User: The target is the transcription regulator TrmB N-terminal domain-containing protein from Candidatus Thorarchaeota.

Target sequence: MSENANLFTKGFENPSDLLCCAFGLRSTEIDTYFALVSGPKTVKQIATLIGRDRSTVQRVIQKLVKKGLIEGEERAFDRGGTYNVYSAISPDEVREEILARLERWYEETRRFLLDPWPEPPG

Starting minibinder: SSERERIIRGAKRLMRRQVREFREMLREDGFSKEEIEKMARLLAKILGPFYAKMLEEIFEELQ

Co-folded model of the target and the binder:
């Protein structure tokens, strides 16, 4: 594990803090992400699990999709019609992406502080 | 030294900018003032050790 990964682990005491700071999520949105880690769910199933009405769940889902943390899939009923199912990007994939972003940020920021003009002026 | 002072000022400026941009993003997303303050404090708490480690490495290189 890299030195930055060790700092990252010590700085983030739990996964909720990580998601809050990396993606700007409140507790309801974080809870929804983790509910979907266990398997794909419909809006109705999510609403039941987190105890919110459908309109609140739709808003949370739209935000999580926009942030790239969950994906939607259209499925068909046996007798016709369709419904949407949502699934989470795996926690391992999310962790790896955040660590990669942190590594890039750290190196770029350190370089900037040492040498704010990487090429000499004029 | 004046070089060390410049680097420390740069780090403080960057950290303040990061937290300010985070607050702005949360405001645009409709978070309450209280939520924004709580989340911004968490971000600052996490960034501090990273900037401290970064400054240590920089000052070792300048020696």
């Amino acid at each position: 594990m890299s030195e930055n990964a060790n700092l990252f682990t010590k700085g983030f005491e739990n996964p909720s803090d990580l998601l809050c700071c990396a993606f700007g999520l409140r507790s309801t949105e974080i809870d929804t992400y983790f509910a979907l880690v266990s398997g794909p769910k419909t809006v109705k199933q999510i609403a039941t699990l987190i105890g919110r009405d459908r309109s609140t769940v739709q808003r949370v889902i739209q935000k999580l999709v926009k942030k790239g943390l969950i994906e939607g899939e259209e499925r068909a009923f046996d007798r016709g019609g369709t419904y949407n199912v949502y699934s989470a990007i795996s926690p391992d994939e999310v962790r790896e992406e955040i660590l990669a972003r942190l590594e890039r940020w750290y190196e770029e920021t350190r370089r900037f502080l040492l040498d704010p003009w990487p090429e000499p002026p004029g | 030294s004046s070089e060390r002072e410049r680097i420390i000022r740069g780090a403080k400026r960057l950290m303040r900018r990061q937290v300010r941009e985070f607050r702005e993003m949360l405001r645009e997303d409709g978070f309450s003032k209280e939520e924004i303050e709580k989340m911004a404090r968490l971000l600052a708490k996490i960034l501090g050790p990273f900037y401290a480690k970064m400054l240590e490495e920089i000052f070792e290189e300048l020696q």

Expert: Every structure and outcome here is a computational prediction, not an experimental measurement.

User: The first candidate makes the binder substitutions L26->Q, G30->Y and E35->Y. How does it compare with the start, our reference?

Expert: It ranks far worse. In the reference, binder L26 rests against target G24, binder E35 forms a salt bridge with target R26, and the binder's loop residue G30 has no stable partner. The candidate cannot be placed reliably, so its contacts are unknown. Giving up both a nonpolar contact and a charge pair may be the cause.

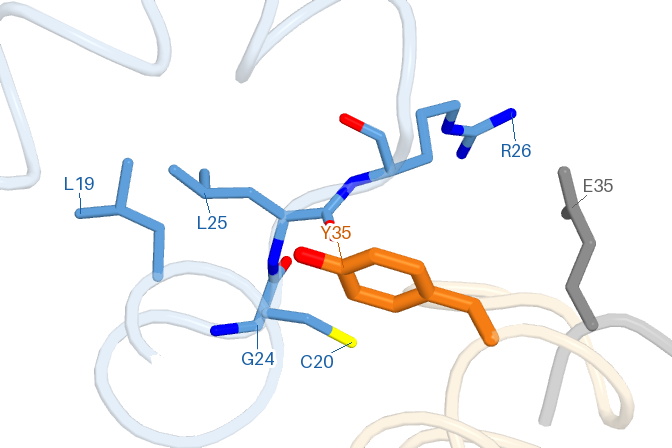
E35->Y overlaid on the reference pose near target G24, L25 and R26, with the old side chain gray, the new one orange and target residues blue. Here and below, any dashes link polar atoms that lie close in one sampled model; the text follows the consensus of the predictions, so the two can differ.

User: What about F31->Y with M54->L?

Expert: Predicted affinity is about the same, so the reference stays. In the binder's loop, Y31 keeps the contact with target R26, and adds hydrogen bonds to target E29, K63 and the G24 backbone. In binder helix 2, L54 loses methionine's contact with target W105 and its backbone hydrogen bond to Y106. A gain and a loss may be cancelling.

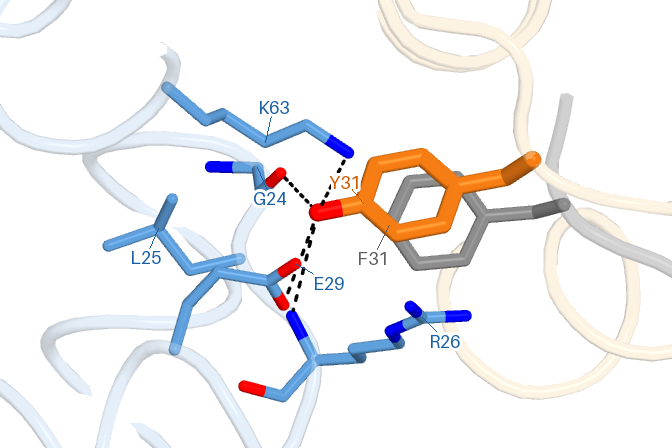
F31->Y beside target G24, R26, E29 and K63.

User: And if M54->L comes with R6->W instead?

Expert: Computed binding goes down sharply. Binder R6, in helix 1, only grazes target L113 and P116, while the tryptophan lies against target W117 and P120. Binder L54 reaches target L113 but loses W105 and R110, and binder I58 also leaves R110. The tryptophan might be shifting the helices, or L54 might carry a cost that Y31 masks.

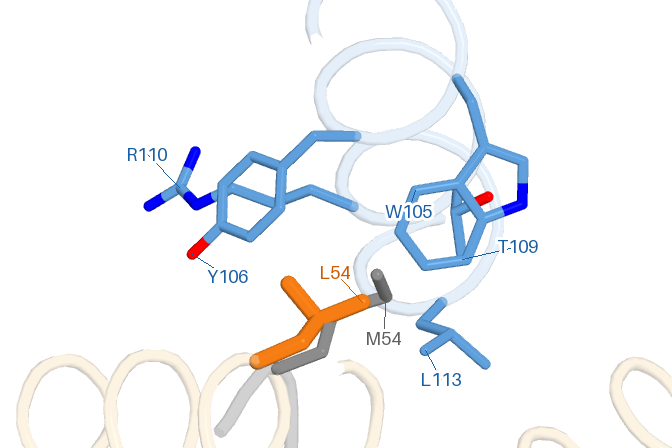
M54->L among target W105, Y106, T109, R110 and L113.

User: How do D29->G and F50->M fare?

Expert: This candidate ranks much worse, and no dependable bound arrangement emerges. Glycine removes the binder carboxylate that pairs with target K63 and K67, and may loosen the end of helix 1. Methionine replaces a helix 2 ring nestled among target L7, F8, L102 and W105. Either loss could matter.

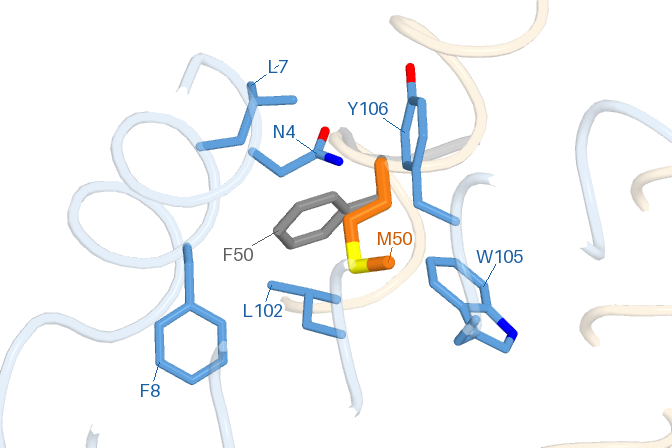
F50->M overlaid on the reference pose near target L7, F8, L102 and W105.

User: What happens with D29->E, L42->H and K53->W?

Expert: Predicted affinity decreases greatly. In the reference, binder D29 pairs with target lysines, binder L42 covers target D17, C20 and C21, and binder K53 leans on target L7. The candidate's placement is uncertain. A polar histidine may suit the largely nonpolar cysteine patch poorly, but its effect is not isolated.

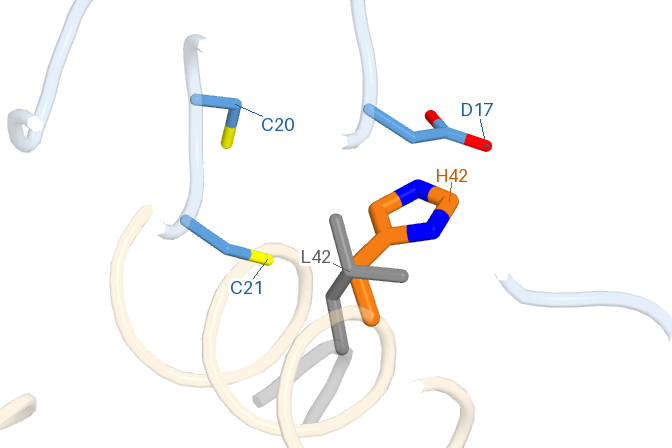
L42->H beside target D17, C20 and C21.

User: What do E3->R and P49->K do?

Expert: Computed binding goes up, and this candidate becomes the reference, carrying both substitutions forward. Neither position holds a lasting contact with the target before or after, and binder F50 loses target L102, so the contacts do not explain the gain. Replacing proline could steady helix 2, since proline lacks the backbone NH that helical hydrogen bonding uses, but R3 may contribute too.

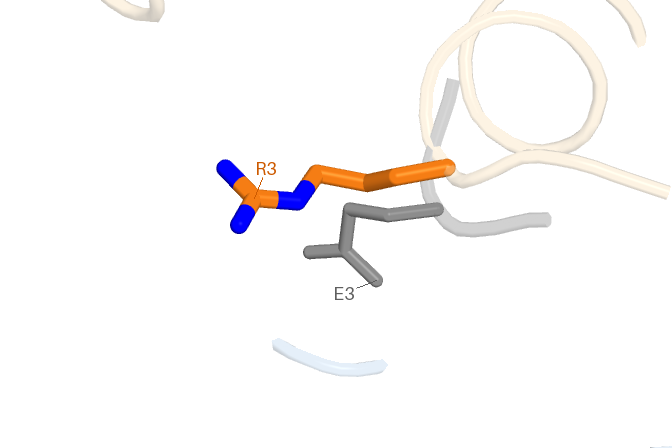
E3->R, with no target residue near enough to be drawn.

User: How does M54->L do alongside E57->D?

Expert: It ranks worse than the new reference. Binder L54 again lacks the contact with target W105. Binder D57 keeps a hydrogen bond to target Y106 and adds one to N4, but loses glutamate's salt bridge to target R110. Both side chains may have too little reach for this target helix.

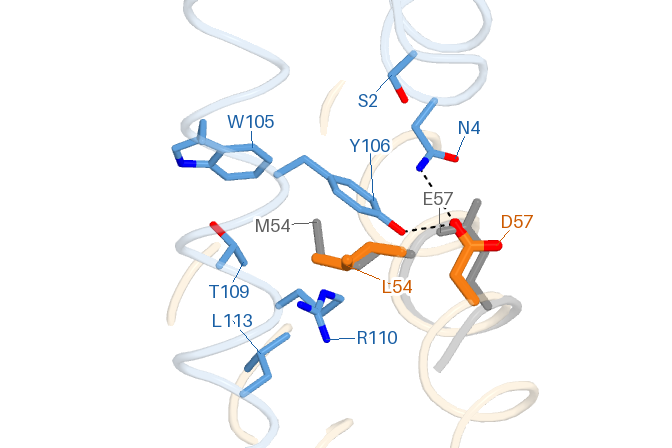
M54->L and E57->D near target N4, W105, Y106 and R110.

User: Suppose the substitutions are F31->W and L42->Y.

Expert: There is a large decrease in predicted affinity. Binder W31 adds target C20 to the loop's contacts with L25 and R26. Binder Y42 hydrogen-bonds to target D17 but gives up C20 and C21, while binder F22 and M39 both lose target G24. The bigger rings may be prying this region apart.

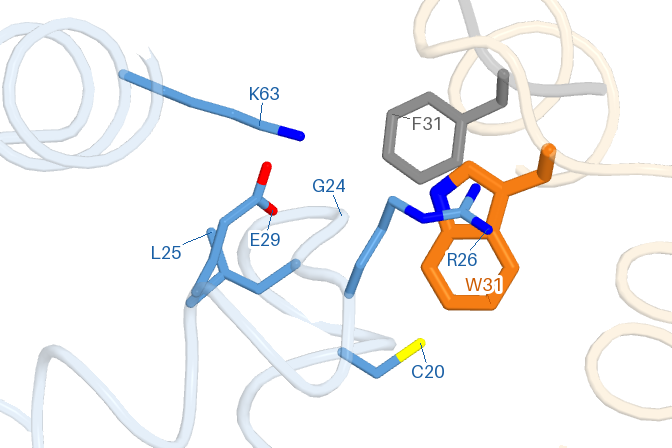
F31->W beside target C20, L25 and R26.

User: And F22->I with L42->D?

Expert: Computed binding goes down steeply, and the binder has no trustworthy position on the target. In the reference, binder F22 in helix 1 covers target C21 and G24, near the patch under binder L42. Isoleucine may fill that space poorly, and aspartate would bring a negative charge close to target D17.

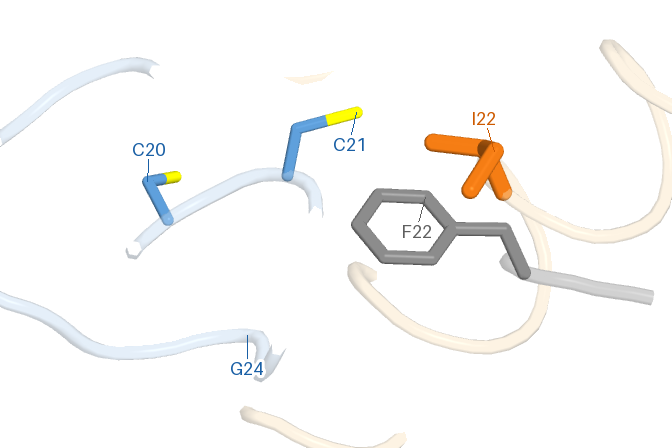
F22->I beside target C20, C21 and G24.

User: What comes of Q18->W and F50->L?

Expert: The pair ranks far worse. In binder helix 1, W18 touches target W105 just as glutamine does. Binder L50 keeps target F8 and W105 but loses L7 and F12, which phenylalanine reaches in this reference. Binder L47 also loses target W105, and binder M54 loses target R110. Leucine probably underfills this aromatic pocket, though crowding by W18 is also possible.

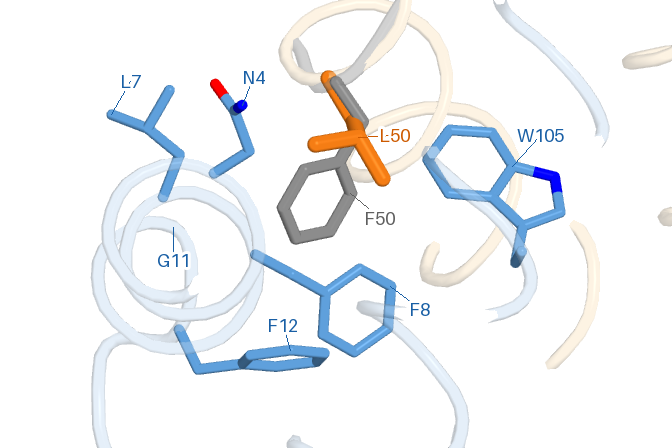
F50->L among target L7, F8, F12 and W105.

User: How about I46->T and L55->M?

Expert: Predicted affinity decreases sharply. Both sit in binder helix 2, where position 46 still touches target F12 and position 55 still only brushes target L113. Binder L47 loses target W105, but the contacts explain little of so large a drop. Threonine's hydroxyl may be unwelcome on this nonpolar surface.

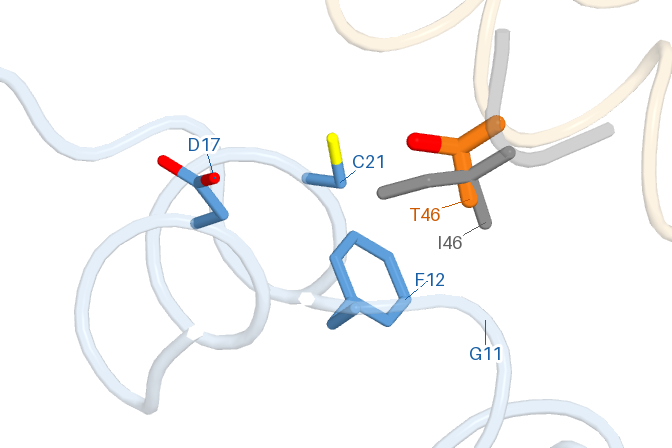
I46->T near target G11, F12, D17 and C21.

User: Take K49->V, E57->R and E61->L together.

Expert: They send computed binding far down. Binder E57 and E61 both form salt bridges with target R110 in the reference, and neither replacement can. The hydrogen bond to target Y106 also goes, and binder V49 merely skims target G11. Elsewhere, binder F31 and L47 lose target L25 and W105, respectively. Removing both acidic partners of the arginine is a plausible cause.

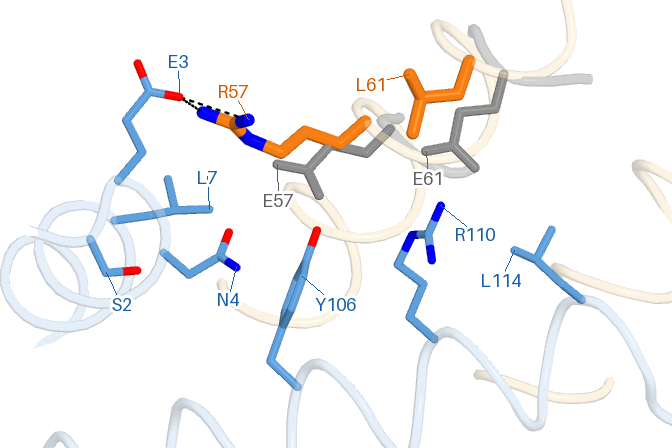
E57->R and E61->L near target L7, Y106, R110 and L114.

User: What if F50->M is paired with E61->V?

Expert: That candidate ranks worse. Binder M50 keeps target F8 and W105 and gains L102, but loses L7 and F12. Binder V61 cannot replace the salt bridge to target R110, and binder L47 comes off target W105. A flexible methionine may be an incomplete stand-in for the ring, although the missing charge could equally be responsible.

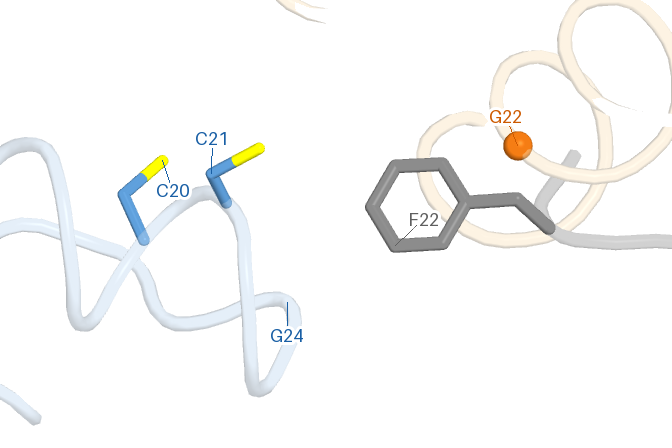
F22->G beside target C20, C21 and G24.

User: That skips a candidate that comes just before it in order: F22->G with K45->A, made from the same reference. How does it do?

Expert: Predicted affinity decreases by a wide margin, with no reliable complex to inspect. Glycine strips away the binder ring covering target C21 and G24, and may destabilize helix 1. Alanine removes the salt bridge between binder K45, in helix 2, and target E13. The two losses cannot be separated.

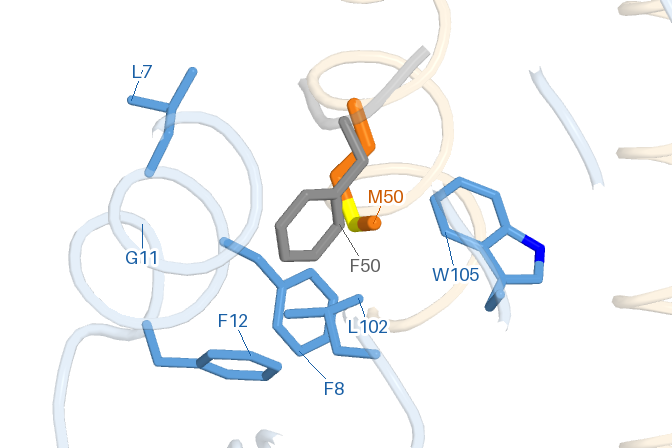
F50->M among target L7, F8, F12, L102 and W105.

User: Where do G10->W, F31->D and L62->Y land?

Expert: Computed binding is essentially unchanged, and none is kept. Binder G10 hardly meets target L113, whereas W10 lies against target F112, P116 and W117. Binder D31 trades packing on target L25 and R26 for salt bridges with R26 and K63, but sits near the like charge of target E29. Binder Y62 keeps target L114, whose backbone gains a hydrogen bond from binder R3. Repulsion and lost packing may offset the additions.

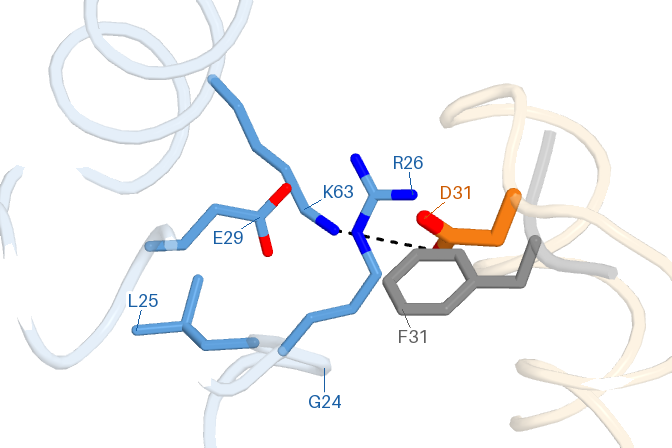
F31->D beside target R26, E29 and K63.

User: What is the result of F22->Y and E61->S?

Expert: Predicted affinity decreases. Binder Y22 hydrogen-bonds to the backbone of target C21 in place of phenylalanine's packing on C21 and G24. Binder S61 loses the salt bridge to target R110 and only grazes L114. Binder F50 gains target L102 and Y106, apparently too little to compensate.

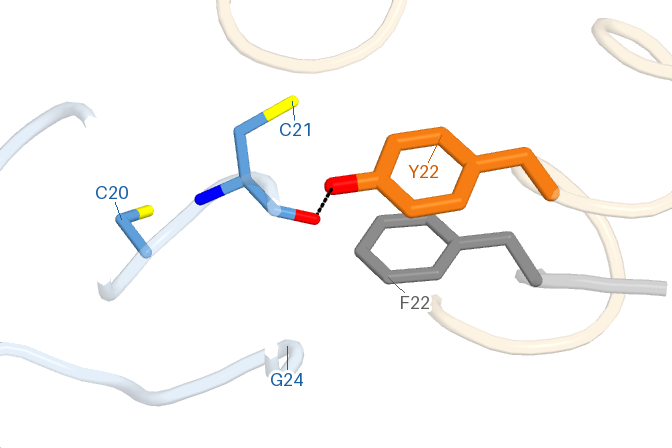
F22->Y beside target C20, C21 and G24.

User: And G30->K, M39->D and K49->W?

Expert: This combination ranks much worse, and its docking is too uncertain to describe. Binder positions 30 and 49 have little or no target contact in the reference, while M39 in helix 2 sits against target C20, G24 and L25. Burying a charge there is the likeliest problem, though it is not tested alone.

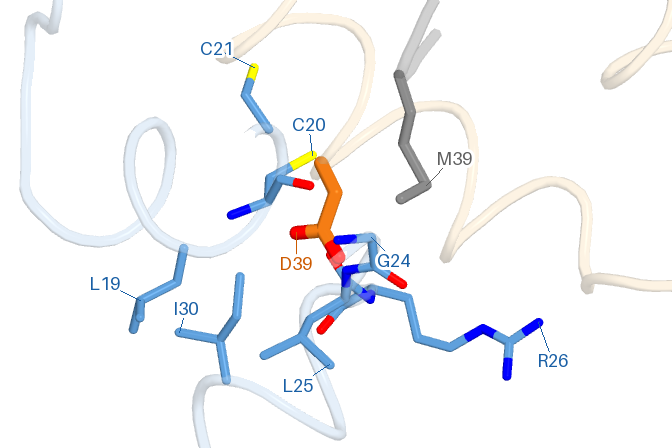
M39->D overlaid on the reference pose near target C20, G24 and L25.

User: What about F31->Y, E35->D and L43->Y?

Expert: Predicted affinity increases, making this the reference. Binder Y31 gives up target L25 but lies against R26, E29 and K63, with hydrogen bonds to E29, K63 and the backbones of G24 and R26. Binder D35 preserves the salt bridge to target R26, and binder Y43 stays on target C21, now joined by binder I46. Binder Q18, D29 and F50 lose their links to target W105, K63 and L7, respectively. The Y31 network may drive the gain, but the same substitution brings no net change alongside M54->L, so it cannot take sole credit.

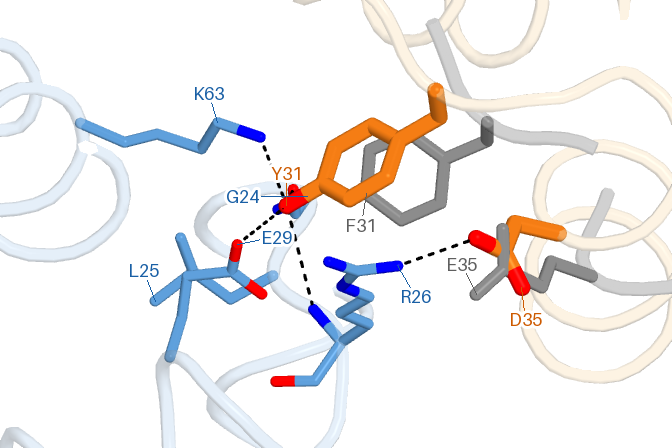
F31->Y and E35->D beside target G24, R26, E29 and K63.

User: Which design is best overall, and what does this target want from a binder?

Expert: That last candidate is best, ranking better than the start with E3->R, F31->Y, E35->D, L43->Y and P49->K.

Final sequence: SSRRERIIRGAKRLMRRQVREFREMLREDGYSKEDIEKMARLYAKILGKFYAKMLEEIFEELQ

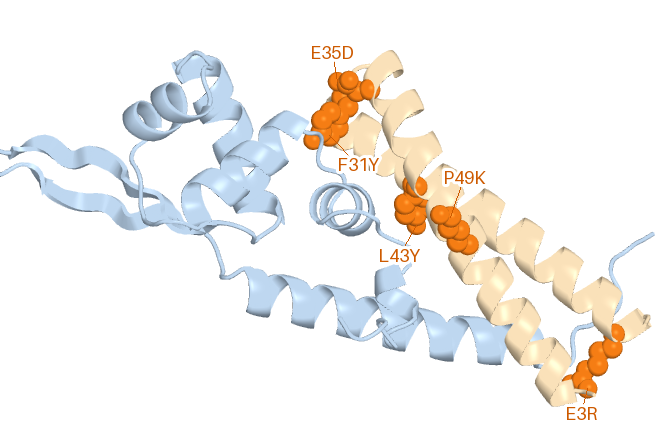
The whole final complex, with the target pale blue, the binder pale orange and side chains that differ from the start as orange spheres.

The predictions favor two helices presenting a broad nonpolar face. Binder F22, L26, M39, L42 and Y43 cover the target patch around C20, C21 and G24. Binder I46, L47, F50, Y51 and M54 meet the target aromatics F8, F12, W105 and Y106, with phenylalanine apparently preferred at 50 and methionine at 54. Binder A11, L14, I58 and L62 extend the face over target F112, L113 and L114.

Around the edge, they favor acidic binder residues facing basic target ones: D29 by K66 and K67, D35 by R26, and E57 and E61 by Y106 and R110. The best design also has a hydrogen-bonding tyrosine at loop position 31 and no proline in helix 2.

Because the substitutions come in groups, what to avoid is an inference: polar or charged residues at binder 39, 42 and 46, a bulky ring at 42, replacing phenylalanine at 22 or 50, and removing the acids that face target R110.